# A nanobody against the SRCR domain of human SCART1

The nanobody covers a patch of the scavenger receptor cysteine-rich (SRCR) domain of human SCART1 made up of a short strand with its adjoining turn, a small helix and neighboring loops. The patch mixes aromatic and aliphatic side chains with polar groups and exposed backbone.

Target sequence: FRMVNGSSSCEGRVEFQVQGSWAPLCATHWDIADATVLCHQLNCGNAVAAPGGGHFGDGDAAIWPDAFHCEGTESYLWNCPVSTLGAPACAPGNTASAVCS

Starting nanobody: QVQLQESGGGLVQAGGSLRLSCAASGNISSNYLGGWYRQAPGKEREFVASISSGGSTYYADSVKGRFTISRDNAKNTVYLQMNSLKPEDTAVYYCAVLQLDEDDYYDFKRYWGQGTQVTVSS

Backbone model:
């Protein structure tokens, strides 16, 4: 996981790499609990926002359909359950973001 | 590479039970996430249940309270216990695995099984 296109390495568009391809996560199921786990995992403190709708841009890659269902206390996003065919098809540009503090 | 083999499907009466197994072989890590999906004729594949590497579970609303996902890490096997089966549960059930690549700590690999048929008669 990484955050890109923010003012620091502790904010930006959330990207996930599968089979060597980096792409954004869909914002449909992305919430503050998921962003909190990401912020902790990246040593960026707590999440203050989990903006959707391409707040930090939508990039050029197709959006991953993976949805993470964190409670917010997990050490890593992959400690959370994941649905790989989760929400209905993600609208173009509806990319997940995080702002950590 | 990881290969997934589903088993345990078949024909069952409504109200009955089945237990599906998904055995992972090949270069499987201990940190994989397992999931079950299903596809009925003429429908899109849908999520059923998932289990994290630490054992946390998540279920589709349509199966909560009836289905239980579990895993045996010693056997690299994910199970789906299906109770109180209904005719609308009839589908091909697919296993999926998502795991962290050992050679690239930021890369994941996603694998799918071939599917096993579950048919629930009224």
């Amino acid at each position: 996981f990484r955050m890109v296109n923010g003012s620091s390495s502790c904010e930006g568009r959330v990207e996930f790499q599968v089979q060597g391809s980096w792409a954004p996560l869909c914002a449909t199921h992305w919430d503050i609990a998921d962003a909190t786990v990401l912020c902790h995992q990246l040593n960026c403190g707590n999440a203050v926002a989990a903006p959707g709708g391409g707040h930090f841009g939508d990039g050029d890659a197709a959006i991953w359909p993976d949805a993470f269902h964190c409670e917010g206390t997990e050490s890593y996003l992959w400690n959370c359950p994941v649905s790989t065919l989760g929400a209905p098809a993600c609208a173009p540009g509806n990319t997940a973001s995080a702002v950590c503090s | 590479q990881v290969q997934l083999q589903e088993s345990g499907g078949g024909l069952v009466q409504a109200g009955g039970s089945l237990r599906l197994s998904c055995a992972a072989s090949g270069n499987i890590s201990s940190n994989y996430l397992g999931g079950w999906y299903r596809q009925a004729p003429g429908k899109e594949r849908e999520f059923v249940a998932s289990i994290s590497s630490g054992g946390s579970t998540y279920y589709a609303d349509s199966v909560k309270g009836r289905f239980t996902i579990s895993r045996d890490n010693a056997k690299n096997t994910v199970y789906l216990q299906m109770n109180s089966l209904k005719p609308e549960d009839t589908a091909v059930y697919y296993c999926a695995v998502l795991q962290l690549d050992e050679d690239d700590y930021y890369d994941f690999k996603r694998y799918w099984g071939q599917g096993t048929q579950v048919t629930v008669s009224s």

Residues are numbered sequentially along each chain, with no antibody numbering scheme. Every structure here is a prediction, and every binding outcome is computed from those models rather than measured. Each variant is made from, and compared with, the best design so far, called the template.

In the starting model, the binder's CDR1, CDR2 and framework cover the target from Trp78 to Leu85. CDR3 runs along the target strand from Phe16 to Gln19 and reaches across to target Asp66.

## CDR2 and the CDR3 strand

S52N+Y105D+K109Y is predicted to bind far more weakly than the starting design. In the template, binder Ser52 hydrogen-bonds to the backbone of target Asn79 and packs against Asn79, Cys80 and Pro81. In CDR3, Lys109 rests on target Gln19, while Tyr105 has no consistent contact. The variant cannot be placed reliably on the target, so its new contacts are unknown and no one substitution can be blamed.

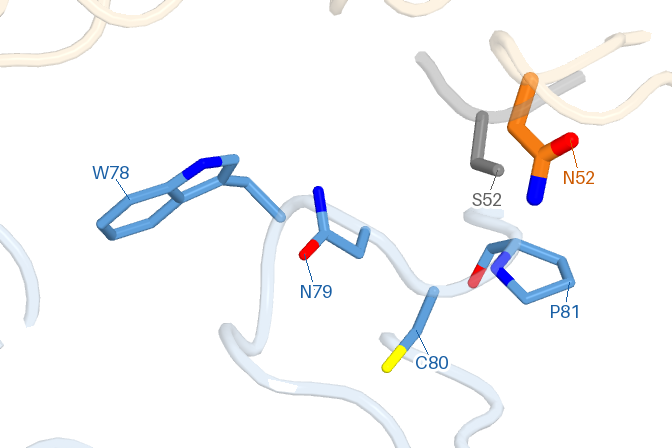
S52N beside target Trp78, Asn79, Cys80 and Pro81, with the old side chain in gray, the new one in orange and target residues in blue. The close-ups each come from a single predicted structure, whose polar contacts are dashed; the discussion ignores those that don't recur across predictions.

With S52F+F108V+R110H, predicted affinity falls sharply. Besides Ser52, this replaces binder Phe108, which packs on target Phe1, Phe16 and Trp78 and pairs its backbone with Gln17 and Gln19. It also replaces binder Arg110, which lies over target Val18 and Thr84, makes a backbone hydrogen bond to Gln19 and forms a salt bridge with Asp66. No dependable model results. Valine offers less surface than phenylalanine, and histidine is shorter than arginine and mostly neutral, so several losses may add up.

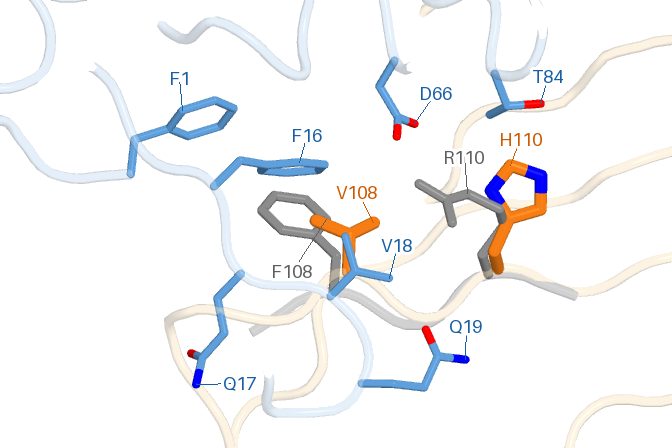
F108V and R110H, laid onto the template's pose, with target Phe1, Phe16, Val18, Gln19 and Asp66.

R110L alone is expected to reduce affinity, and it leaves the binding mode uncertain. Leucine could in principle cover target Val18 much as the arginine's aliphatic stem does, but it cannot pair with Asp66. The inference is that this position benefits from a long side chain ending in a positive charge.

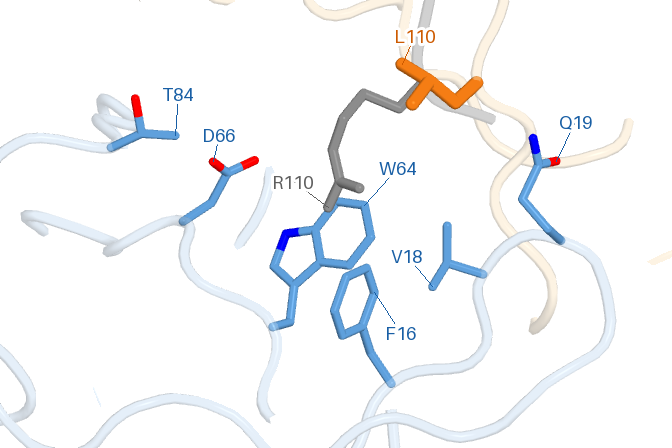
R110L among target Val18, Gln19, Trp64, Asp66 and Thr84.

S52Y, also on its own, is predicted to weaken binding greatly. The binder's serine lies close enough to the target to bond with the Asn79 backbone while touching Cys80 and Pro81. Tyrosine keeps a hydroxyl but carries it at the far end of a large ring. The models settle on no clear arrangement, probably because the site has little room for that ring.

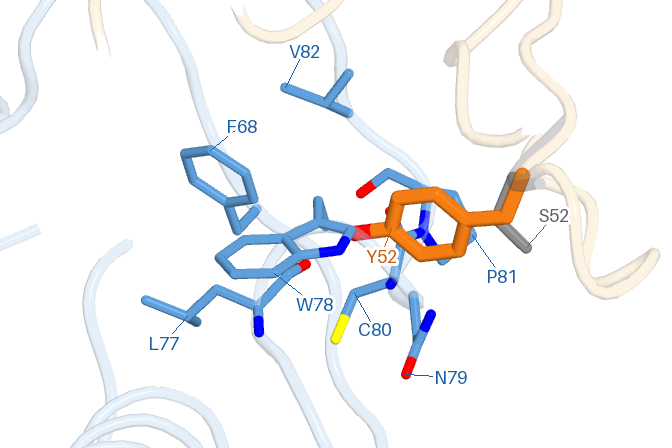
S52Y, laid onto the template's pose, with target Trp78, Asn79, Cys80 and Pro81.

Predicted affinity falls steeply for S52P+D107N+R110A. Binder Asp107 packs on target Gln17 and Gln19 and hydrogen-bonds to the backbone of Gln19 and Gly20, a turn where a carboxylate is well suited to accepting bonds from backbone amides. Asparagine keeps the shape without the charge. Meanwhile, proline removes the Ser52 hydroxyl and alanine the Arg110 charge. Without a trustworthy model, these effects cannot be separated.

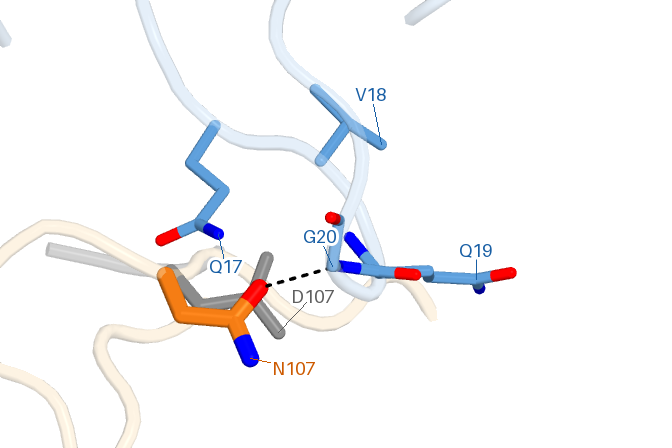
D107N next to target Gln17, Val18, Gln19 and Gly20.

S52V+Y58V+D107S is expected to reduce affinity substantially, and it too yields no reliable complex. Binder Tyr58 lays its ring against target His69 and Pro81, a surface that valine would cover less well. Valine at binder position 52 is fairly small but has no hydroxyl, and serine at 107 may be too short to reach the target turn. Any of these could contribute.

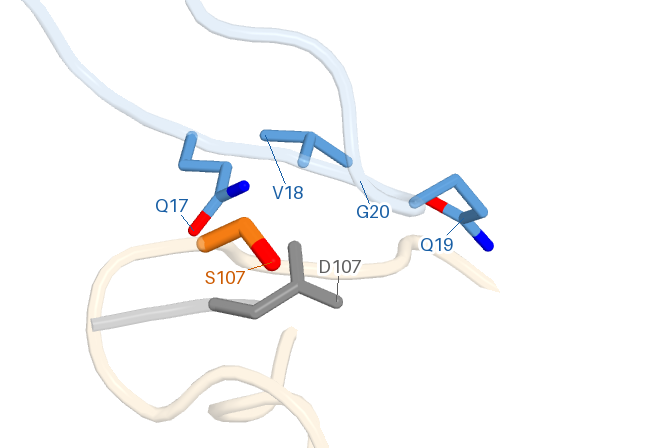
D107S, laid onto the template's pose, with target Gln17, Val18, Gln19 and Gly20.

## CDR1 and CDR2 around target Pro81

L33V+S56G+D107L is predicted to bind much more weakly. Binder Leu33 fills a hydrophobic spot formed by target Trp78, Pro81 and Val82, and binder Ser56 rests on Pro81. Both become smaller, while leucine at 107 has no side-chain group that can bond to the target backbone. That polar loss is a plausible cause, but the variant's placement is too uncertain to show it. The starting design remains the template.

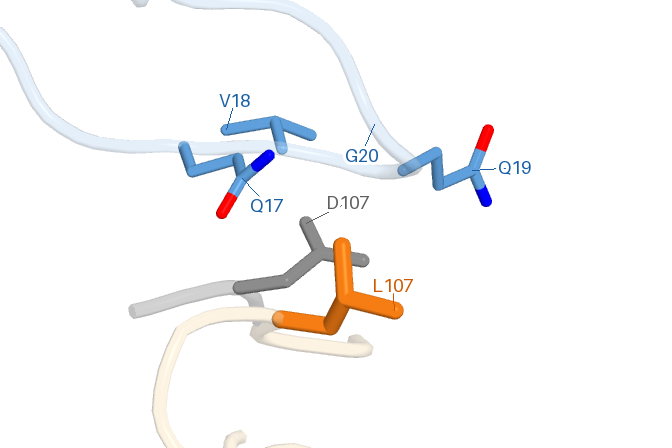
D107L facing target Gln17, Val18, Gln19 and Gly20.

L33I+T57L+Y58H is predicted to bind more tightly and becomes the template. Binder Ile33 meets the same target residues as leucine did: Trp78, Pro81 and Val82. His58 takes over the tyrosine's packing on target His69 and Pro81, and Leu57 only grazes Pro81, like the threonine before it. These unchanged partners do not explain the gain. The substitutions do preserve an aliphatic group at 33 and a flat ring at 58, perhaps with a closer fit.

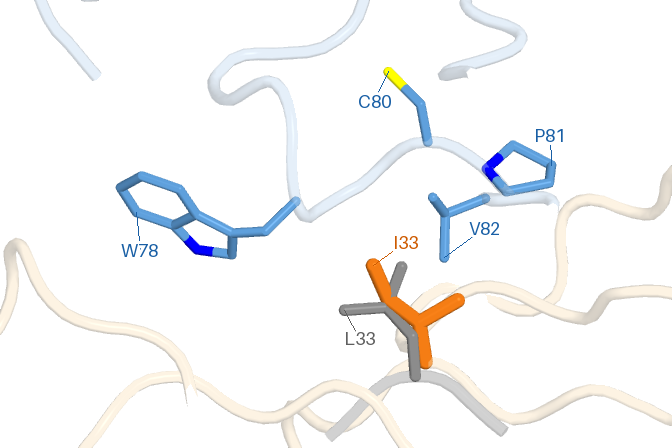
L33I against target Trp78, Cys80, Pro81 and Val82.

S50L+L57N+L100V is predicted to weaken binding by a wide margin. In the template, binder Ser50 packs on target Pro81 and hydrogen-bonds to the Val82 backbone, binder Leu100 leans on target Trp78, and Leu57 is peripheral. The variant has no well-defined position on the target. Leucine at 50 may crowd a close polar contact, and valine at 100 may reach the tryptophan less well, but neither is tested alone.

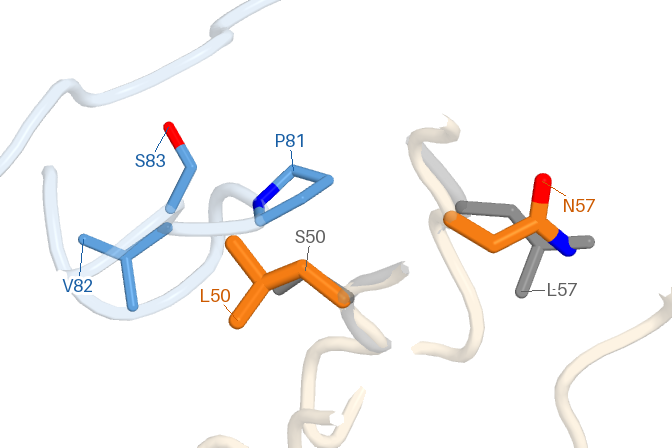
S50L and L57N, laid onto the template's pose, with target Pro81, Val82 and Ser83.

## CDR3 along the target strand, and the helix beside it

Predicted affinity rises with K109Y alone, and this substitution is carried forward. Binder Tyr109 packs on target Gln19 as the lysine did, possibly giving the glutamine a broader, more rigid surface. Nearby, binder Leu98 gains contact with target Phe68, and Arg110 loses its backbone hydrogen bond to Gln19, suggesting that CDR3 settles a little differently. K109Y was also in the first variant, so that predicted loss more likely came from S52N or Y105D.

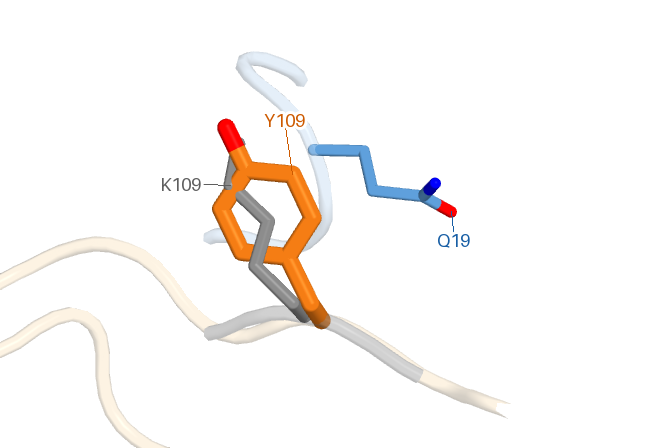
K109Y beside target Gln19.

S52Y+S53G+D107E is expected to reduce affinity severely, with no credible docked structure. Binder Ser53 only brushes target Trp78 and Asn79. Glutamate keeps the charge of Asp107 but extends it further, which may misalign it with the target turn. However, S52Y alone already caused a large predicted loss, so this variant says little about the other substitutions.

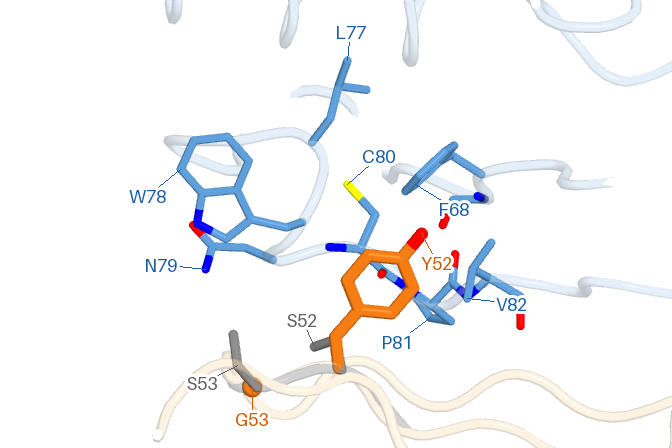
S52Y and S53G, laid onto the template's pose, with target Trp78, Asn79, Cys80 and Pro81.

For N31S+S52D+D107L, predicted affinity again falls a long way. Binder Asn31 makes only glancing contact with target Trp78. Aspartate at 52 cannot donate a hydrogen bond as the serine hydroxyl can, and leucine at 107 gives up the polar grip on the backbone of target Gln19 and Gly20. These are likelier causes than N31S, although the models give no firm arrangement to inspect.

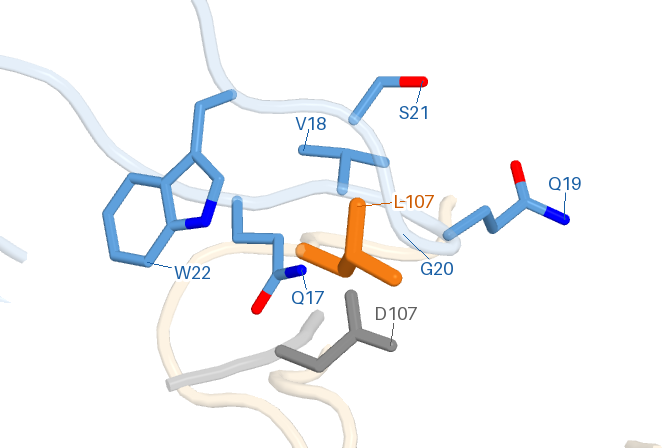
D107L, laid onto the template's pose, with target Gln17, Gln19, Gly20 and Trp22.

The single substitution F108M is predicted to bind far more weakly. Binder Met108 keeps the backbone pairing with target Gln17 and Gln19 and still packs on Phe16 and Trp78, but it no longer reaches Phe1. Other contacts go too: binder Ile33 with target Pro81, Tyr37 with Leu85, and Leu98 with Phe68. A new contact between binder Arg110 and target Trp64 does not compensate. A flexible hydrophobic chain seems a poor stand-in for a ring in this aromatic cluster, which may help seat the whole nanobody.

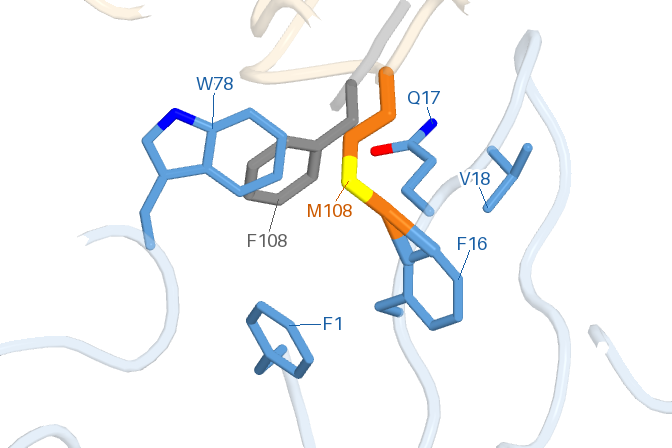
F108M among target Phe1, Phe16, Gln17, Val18 and Trp78.

S56K+Y106R+R110P is predicted to weaken binding drastically. In the template, binder Ser56 touches target Pro81, Tyr106 packs on target Trp22, and Arg110 covers target Val18 and pairs with Asp66. The variant's binding mode is unresolved. Proline removes the salt bridge and could distort the CDR3 backbone, which fits the result for R110L, though the new charges at 56 and 106 may also matter.

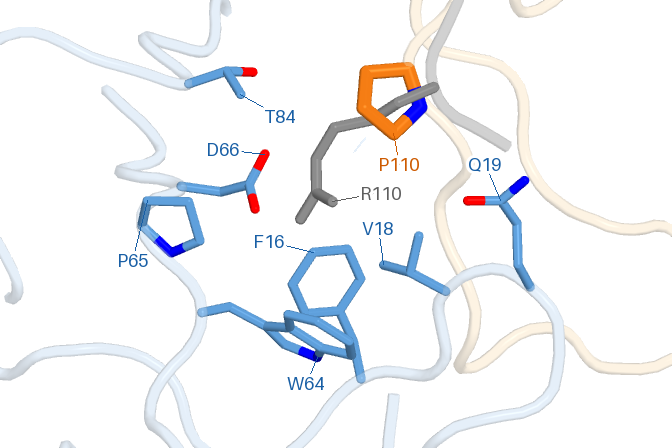
R110P, laid onto the template's pose, with target Val18, Gln19, Trp64, Asp66 and Thr84.

## The binder loops over target Trp78 and Asn79

G54H+S56G+L100I is expected to enhance affinity and becomes the template. Binder Gly54 had no consistent contact, whereas His54 packs on target Asn79. Gly56 keeps only a faint touch on target Pro81, and Ile100 maintains the leucine's packing on target Trp78. The added histidine contact is an attractive explanation, but no variant isolates it. Because S56G is tolerated here, it is an unlikely cause of the earlier predicted loss with L33V+S56G+D107L.

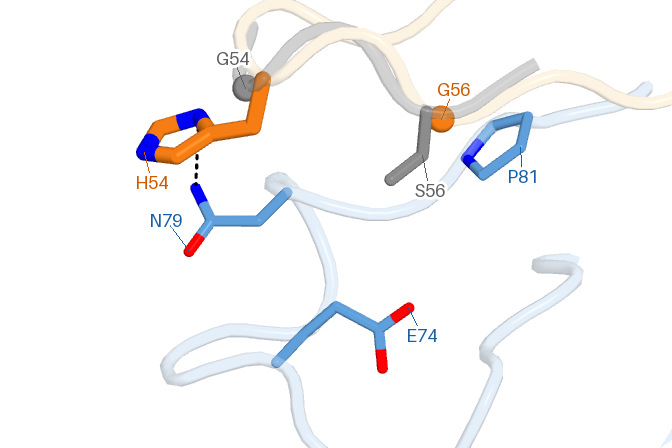
S56G and G54H near target Glu74, Asn79 and Pro81.

With I33N+S52N+H58Y, predicted affinity falls heavily, and the template stands. Binder Asn33 gains a hydrogen bond to the backbone of target Trp78 and still touches Val82, but loses the isoleucine's packing on Trp78 and Pro81. Binder Asn52 keeps the bond to the target Asn79 backbone yet loses Cys80 and Pro81. Tyr58 has the same partners as histidine, while binder Ser50 also comes away from Pro81. The pattern suggests that hydrogen bonds cannot make up for close packing around this proline.

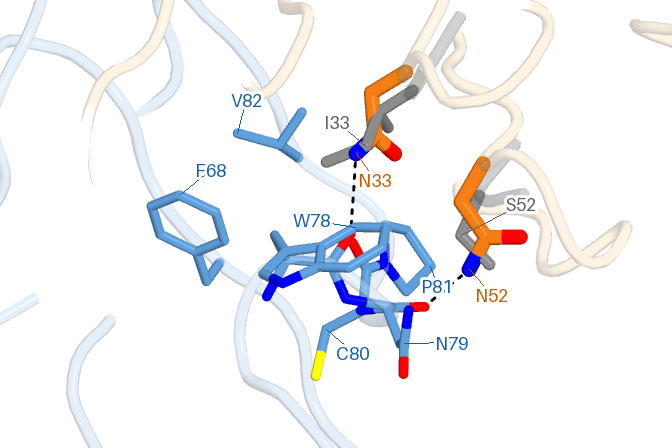
I33N and S52N with target Trp78, Asn79, Cys80, Pro81 and Val82.

## The complete interface

The best design carries L33I+G54H+S56G+T57L+Y58H+L100I+K109Y. It is predicted to bind far more tightly than the starting nanobody, although confidence in its modelled interface is only moderate.

Final nanobody: QVQLQESGGGLVQAGGSLRLSCAASGNISSNYIGGWYRQAPGKEREFVASISSHGGLHYADSVKGRFTISRDNAKNTVYLQMNSLKPEDTAVYYCAVLQIDEDDYYDFYRYWGQGTQVTVSS

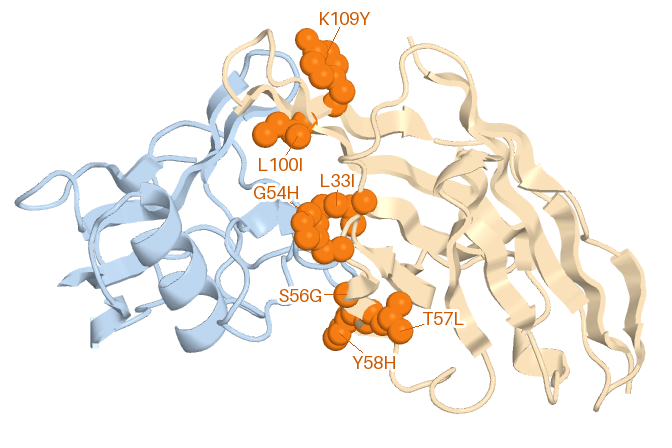
The whole final complex, with the target in pale blue, the binder in pale orange and the side chains that differ from the start as orange spheres.

Along the target strand, the predictions favor a CDR3 that pairs with the backbone and places Phe108 in the cluster of target Phe1, Phe16 and Trp78. They favor tyrosine over lysine at binder position 109, against target Gln19, and arginine at 110, within reach of target Asp66. Binder Asp107 appears to suit the target turn at Gln19 and Gly20, though it was never changed alone.

Around target Pro81, the predictions favor close packing with small polar side chains next to the backbone. Binder Ser52 and Ser50 bond to target Asn79 and Val82, with stronger evidence for Ser52. The best design also has isoleucines at 33 and 100 against target Trp78, and histidines at 54 and 58 against target Asn79 and His69, all introduced in combinations. Framework residues Tyr37, Arg45, Phe47 and Trp112 cover target Ser83 to Leu85 and remain untested.

The clearest things to avoid, by these predictions, are bulk at binder position 52, loss of the ring at 108 and loss of the charge at 110. Combined substitutions also argue, less firmly, against replacing Ser50 or Asp107 or putting a polar residue at 33.